Interviewer: The target is a Bacteroidota polymerase nucleotidyl transferase domain-containing protein: MIEKSIILGLILKIANSINPDKIFLIGSYASGNANNDSDIDLLVIKETKEPKYKRSIEIQRLLIGTKLPVDVVVYTNEEFEKEKNKNYSFVNVAIQDAQLMYERK

The starting nanobody, numbered sequentially, is: QVQLVETGGGLVQAGGSLRLSCAASGNTSGIYLMGWYRQAPGKQRELVAAILDGGETYYADSVQGRFTISRDNAKNAVYLQMNSLTPEDTAVYFCNAIVLRGGNLGNYDSYWGQGTQVTVSS

Structure prediction before any mutation:
């Protein structure tokens, strides 16, 4: 199981590279139910014109050398706010136990 | 190898303050991050605060605004100033240091202190 301080270091590496608005830790690591097979699930809030399927590519390239099991999804602020209020959406479910780990000042 | 020694724990009344110290010794040149975890009886150890070698800090929501992490690079020490303590802060507090091997986040050593008890009475 990966220590939260390592997850924090990873999140700050991402933040320094792509300048997002926020990064949430979500999923089993955020809820406290992680095991040795769990992925690190991150929800990144960043303004972008890219379609959703392309947004994580830059981040995944940054993470290749770390060999950490990371899943990243990227939403704009507008998409996040809209989906957060939509019952049973991915964002609505994920945010319930999410931990805000990074926020742009 | 890195050895960590915590000091500063104890018994304090609610509303009071304590300052924890953690001194690192040994091969300390590669320390990337130092932090404080806590573990209350019957609960999982949780990250409370951390400070990176660049000075960036993190605080758990439950302590934001009440706790302050700082460090003294010359002494290889970190401090946790804990203000406005409540009984819910009662726990064993552990110092943690992360050392990266070759600058790679996937390849690290983690070192822990023995822990120091903090007890907050009502």

Designer: Every structure here, and every rise, fall or lack of change in binding, is computed rather than measured.

Interviewer: Take binder Tyr58 to Ile with Tyr108 to Asn. The starting design has no reliable pose, so their contacts are unknown. What happens to binding?

Designer: Predicted binding decreases. The mutant also lacks a reliable pose, so contacts cannot explain why. The start remains our reference, the best design so far.

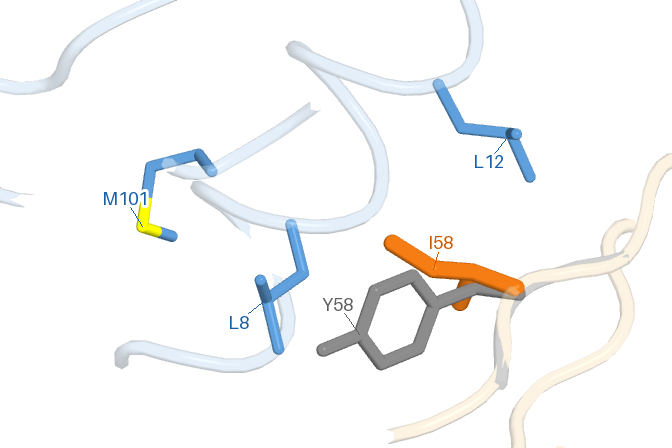
Tyr58 to Ile near target Leu8, Leu12 and Met101, with the old binder overlaid on the new pose, the old side chain gray, the new orange and target residues blue. These views use one predicted model apiece and draw its polar contacts as dashes; only those that persist from model to model count as bonds in the text.

Interviewer: Does binder Leu33 to Phe, in CDR1 and again without known contacts, raise, lower or preserve binding?

Designer: It raises predicted binding. A credible pose appears, with Phe33 against the target helix at Ser5 and Leu8, where the broad ring probably helps seat the binder. This becomes the reference.

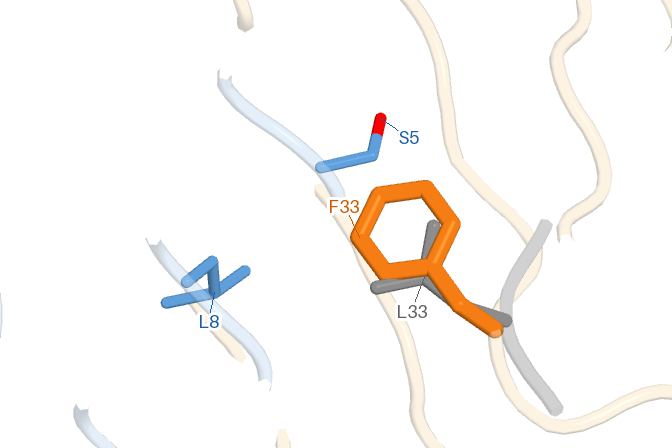
Leu33 to Phe, with target Ser5 and Leu8.

Interviewer: Binder Tyr108, in CDR3, rests on target Ile6. What is your verdict on Tyr108 to Met?

Designer: Very unfavourable; predicted binding falls sharply. The pose becomes uncertain, suggesting that a flexible chain cannot replace the phenol ring here.

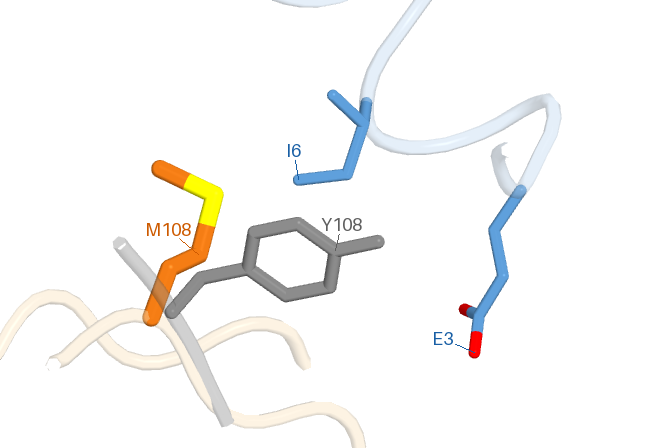
Tyr108 to Met, overlaid on the earlier pose, with target Glu3 and Ile6.

Interviewer: Binder Gly106, also in CDR3, grazes target Thr66. If the reference acquires Gly106 to Trp, which way does binding move?

Designer: Probably nowhere; the prediction is about flat. Trp106 lies against target Ile2, Lys67, Leu68 and Pro69 and hydrogen-bonds to the Lys67 backbone. But binder Leu47 leaves target Leu8, and binder Asn96 loses its hydrogen bond to target Ser5, perhaps cancelling the gain. Gly106 stays.

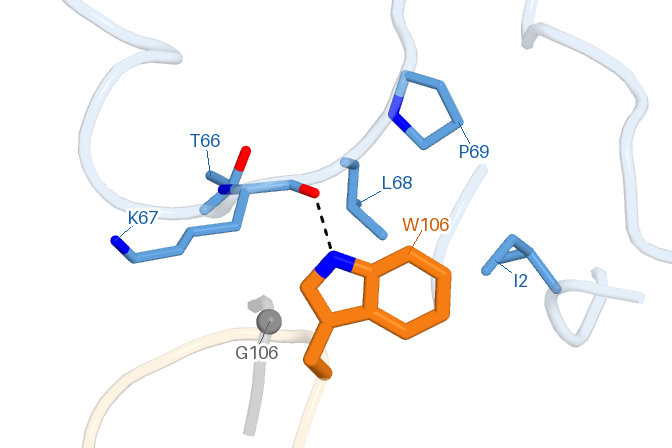
Gly106 to Trp, with target Ile2 and Thr66 through Pro69.

Interviewer: Neighbouring Leu105 contacts target Leu10. With Leu105 to Met, is binding predicted to drop?

Designer: No, it is predicted to stay about level. Met105 reaches target Ile6, Gly9, Leu10, Thr66 and Leu68, but the wider contact brings no evident benefit. The reference is unchanged.

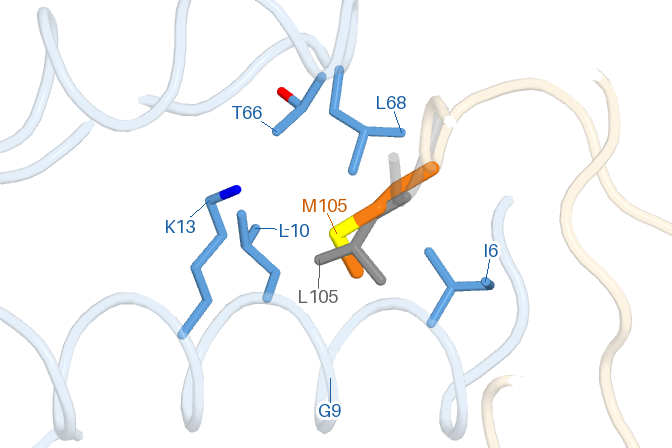
Leu105 to Met, with target Ile6, Gly9, Leu10, Thr66 and Leu68.

Interviewer: In CDR2, Leu52 sits against target Leu12, while Thr57 makes no lasting contact. What is the impact of Leu52 to Tyr with Thr57 to Val?

Designer: Computed binding strength increases, and both mutations enter the reference. Tyr52 hydrogen-bonds to the target backbone at Ser5 and Gly9 and covers Leu8, Gly9 and Leu12. Val57 only brushes target Leu12, which binder Glu56 now contacts too. Binder Tyr32 loses its hold on target Gly9, and binder Tyr37 its hydrogen bond to target Ser5. Tyr52 looks the likelier contributor, though this pair cannot establish that.

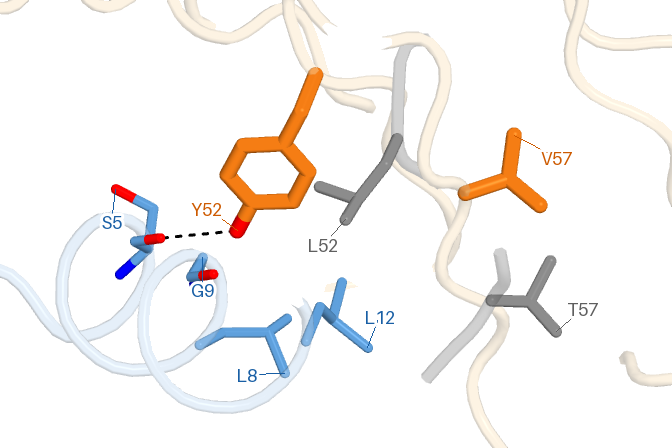
Leu52 to Tyr and Thr57 to Val, with target Ser5, Leu8, Gly9 and Leu12.

Interviewer: Tyr52 holds that helix, and Ile98 in CDR3 skims target Glu3, Ser5 and Ile6. Does Tyr52 to Glu with Ile98 to Arg raise, lower or preserve binding?

Designer: It greatly lowers predicted binding, leaving no dependable pose. Charges may be poorly tolerated against this largely nonpolar stretch, but neither mutation can be blamed alone.

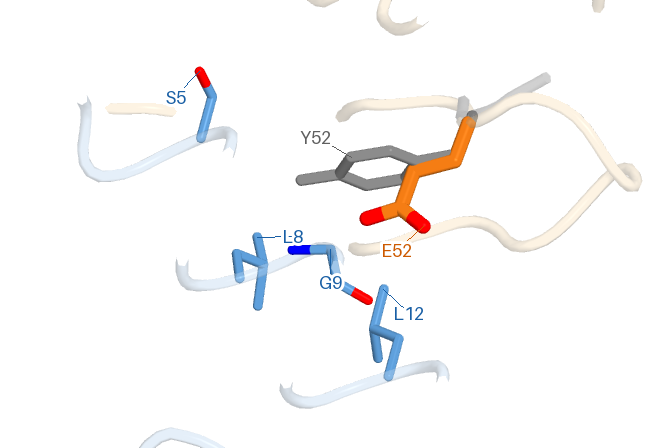
Tyr52 to Glu, overlaid on the earlier pose, with target Ser5, Leu8, Gly9 and Leu12.

Interviewer: Binder Leu105 now touches target Ile6, Leu10, Thr66 and Leu68. Your verdict on Leu105 to Gly?

Designer: Highly favourable; predicted binding goes up substantially, making this the reference. Gly105 merely grazes target Asn36, but the pose shifts. Binder Tyr32 gains hydrogen bonds to the target backbone at Ile6 and Leu10, and binder Asp53 forms a salt bridge with target Lys13, while binder Tyr108 loses its bond to the target Glu3 backbone. Removing bulk may let the whole binder settle better.

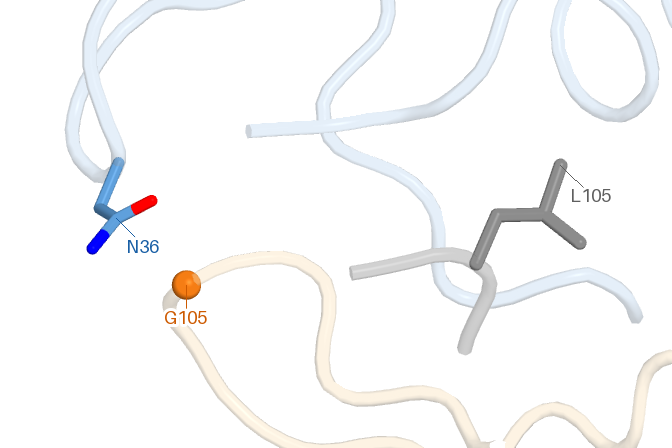
Leu105 to Gly, with the old binder overlaid on the new pose, near target Asn36.

Interviewer: Tyr58 in CDR2 leans on target Leu8. Which way does binding move with Tyr58 to Ile alone?

Designer: Steeply downward, the prediction says. The pose is no longer trustworthy; the shorter, branched side chain probably cannot cover Leu8 as the ring does.

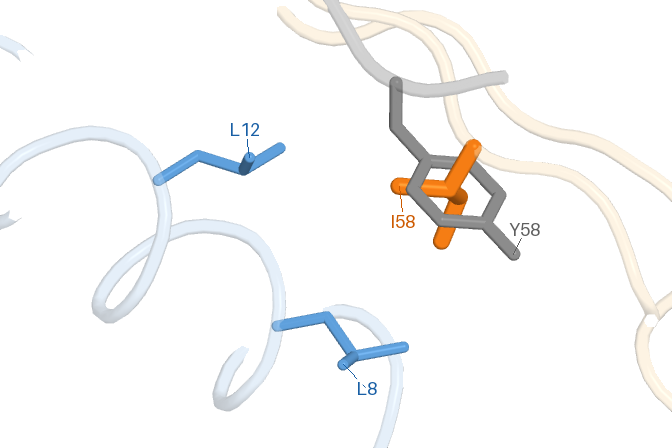
Tyr58 to Ile, with target Leu8 and Leu12.

Interviewer: Tyr32 in CDR1 has those backbone bonds and rests on target Ile6, while Ser110 in CDR3 brushes target Glu3. With Tyr32 to Phe and Ser110 to Gly, is binding predicted to drop?

Designer: Yes, it is predicted to drop. Phe32 contacts target Ile6 and Lys13 but lacks the hydrogen-bonding hydroxyl. Gly110 makes no stable contact, and binder Tyr52 adds packing against target Ser5. The missing hydroxyl is a plausible cause, although Gly110 may contribute.

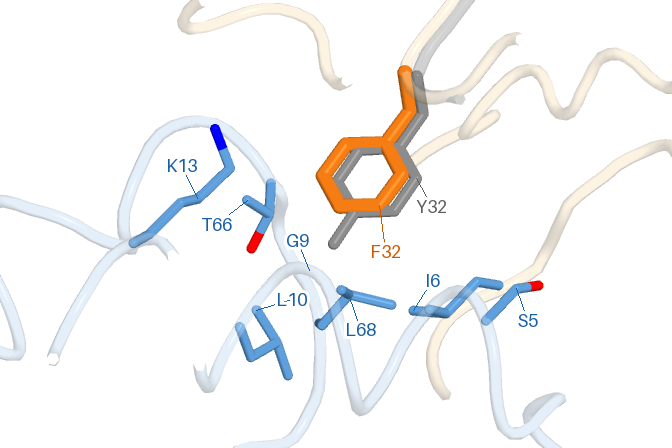
Tyr32 to Phe, with target Ile6, Leu10 and Lys13.

Interviewer: Binder Tyr52 still bonds to the target backbone and covers Gly9 and Leu12. What is the impact of reverting Tyr52 to Leu?

Designer: Modelled binding strength decreases greatly. Leu52 touches target Gly9, Leu12 and Lys13 without those hydrogen bonds, and binder Tyr108 loses a remaining hydrogen bond to target Glu3. Extra packing by binder Tyr32 and Glu56 apparently cannot compensate. This isolates the value of Tyr52, probably owed partly to its hydroxyl.

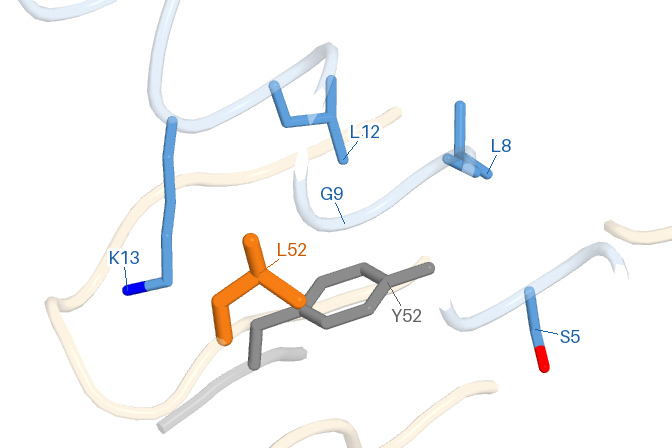
Tyr52 to Leu, with target Ser5, Gly9, Leu12 and Lys13.

Interviewer: Leu100 in CDR3 nestles against target Ile6, Thr66 and Leu68. What happens with Leu100 to Thr?

Designer: Predicted binding stays roughly put, so Leu100 is retained. Thr100 keeps target Leu68 and hydrogen-bonds to the Thr66 backbone. Binder Tyr32 and Tyr37 gain packing, but Tyr108 lets go of target Glu3, which looks like an even trade.

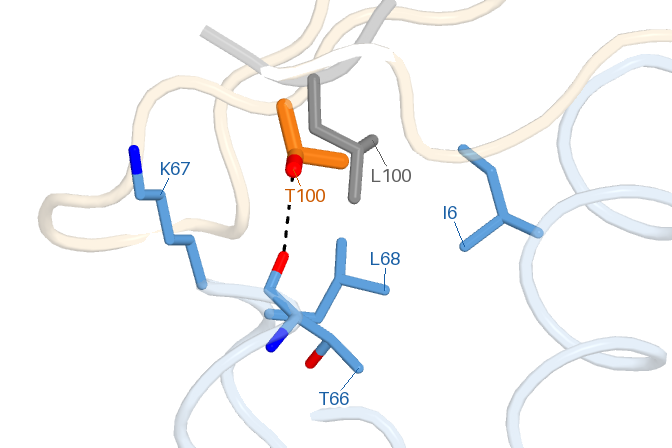
Leu100 to Thr, with target Ile6, Thr66, Lys67 and Leu68.

Interviewer: Return to binder Tyr32, bonded to target Ile6 and Leu10. Does Tyr32 to Arg raise, lower or preserve binding?

Designer: It lowers predicted binding sharply, and no clear pose remains. Arginine probably cannot reproduce the ring's fit, and its charge may be unwelcome near target Lys13.

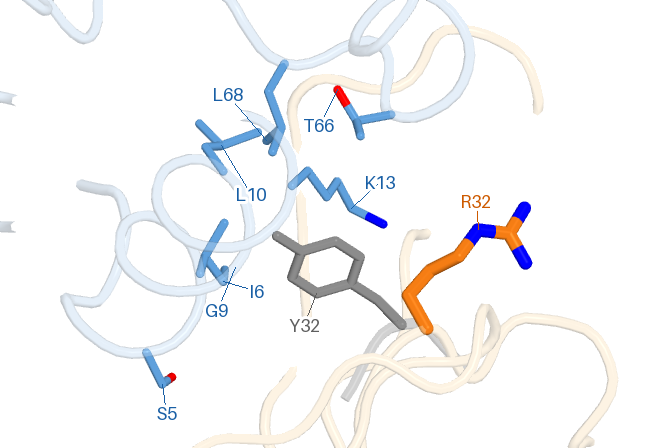
Tyr32 to Arg, overlaid on the earlier pose, with target Ile6, Leu10 and Lys13.

Interviewer: Binder Ser110 just reaches target Glu3. What verdict does Ser110 to Glu get?

Designer: Unfavourable; expected binding goes down. Glu110 puts a negative charge beside Glu3, and repulsion likely outweighs a new contact between binder Tyr32 and target Lys13.

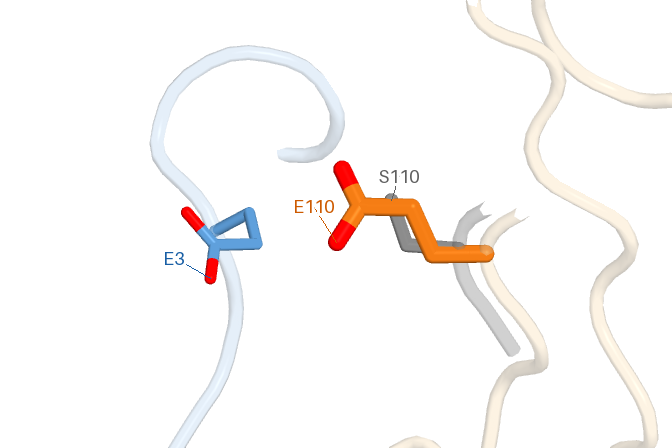
Ser110 to Glu, with target Glu3.

Interviewer: Binder Gly105 lightly touches target Asn36. Where does Gly105 to Ser take binding?

Designer: Probably nowhere; computed binding is about flat. Ser105 makes the same faint contact, suggesting that smallness matters more than glycine's particular flexibility. The reference keeps Gly105.

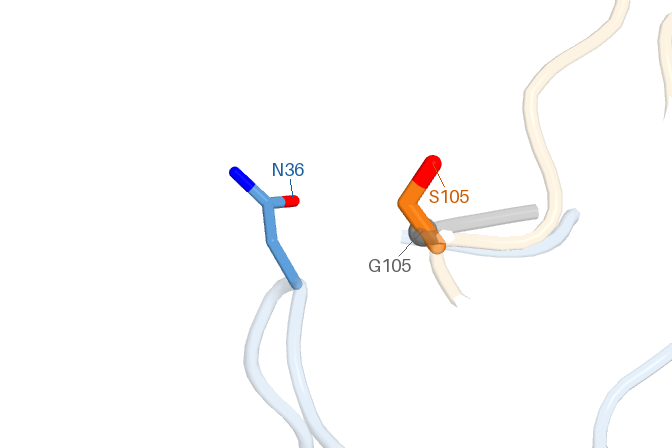
Gly105 to Ser, with target Asn36.

Interviewer: Glu56 in CDR2 lies against target Leu12 and Lys13, forming a salt bridge with the latter. Is Glu56 to Val predicted to weaken binding?

Designer: Yes, the predicted drop is large, and the pose becomes uncertain. Valine has neither the charge nor the reach to pair with Lys13, which likely explains the loss.

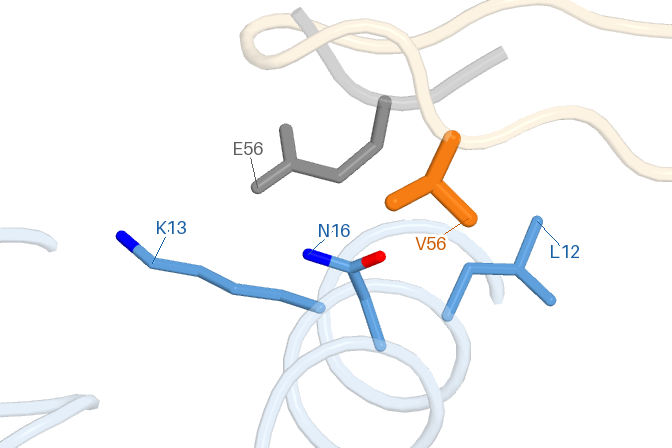
Glu56 to Val, with target Leu12, Lys13 and Asn16.

Interviewer: Which design comes out best overall?

Designer: The one carrying Leu33 to Phe, Leu52 to Tyr, Thr57 to Val and Leu105 to Gly, predicted to bind far better than the start: QVQLVETGGGLVQAGGSLRLSCAASGNTSGIYFMGWYRQAPGKQRELVAAIYDGGEVYYADSVQGRFTISRDNAKNAVYLQMNSLTPEDTAVYFCNAIVLRGGNGGNYDSYWGQGTQVTVSS

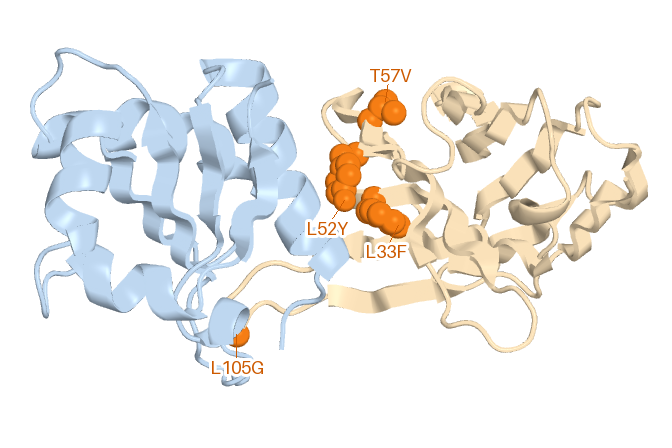
The final complex, with the target pale blue, the binder pale orange and side chains that differ from the start as orange spheres.

Interviewer: What does this target want from a binder?

Designer: The predictions favour aromatic side chains along the target helix from Ser5 to Lys13. Binder Tyr32 and Tyr52 combine packing with hydrogen bonds to its backbone, while Phe33, Tyr58 and Tyr108 cover target Ser5, Leu8 and Ile6 respectively. They also favour acidic partners for target Lys13: binder Glu56 and, judging only from its contact, Asp53. Binder Ile98 and Leu100 add nonpolar contact with target Ile6, though position 100 tolerates threonine, and position 105 does best small.

They argue against removing the rings at binder positions 32, 52, 58 and 108, losing the acid at 56, keeping bulk at 105, or placing a negative charge at 110 beside target Glu3.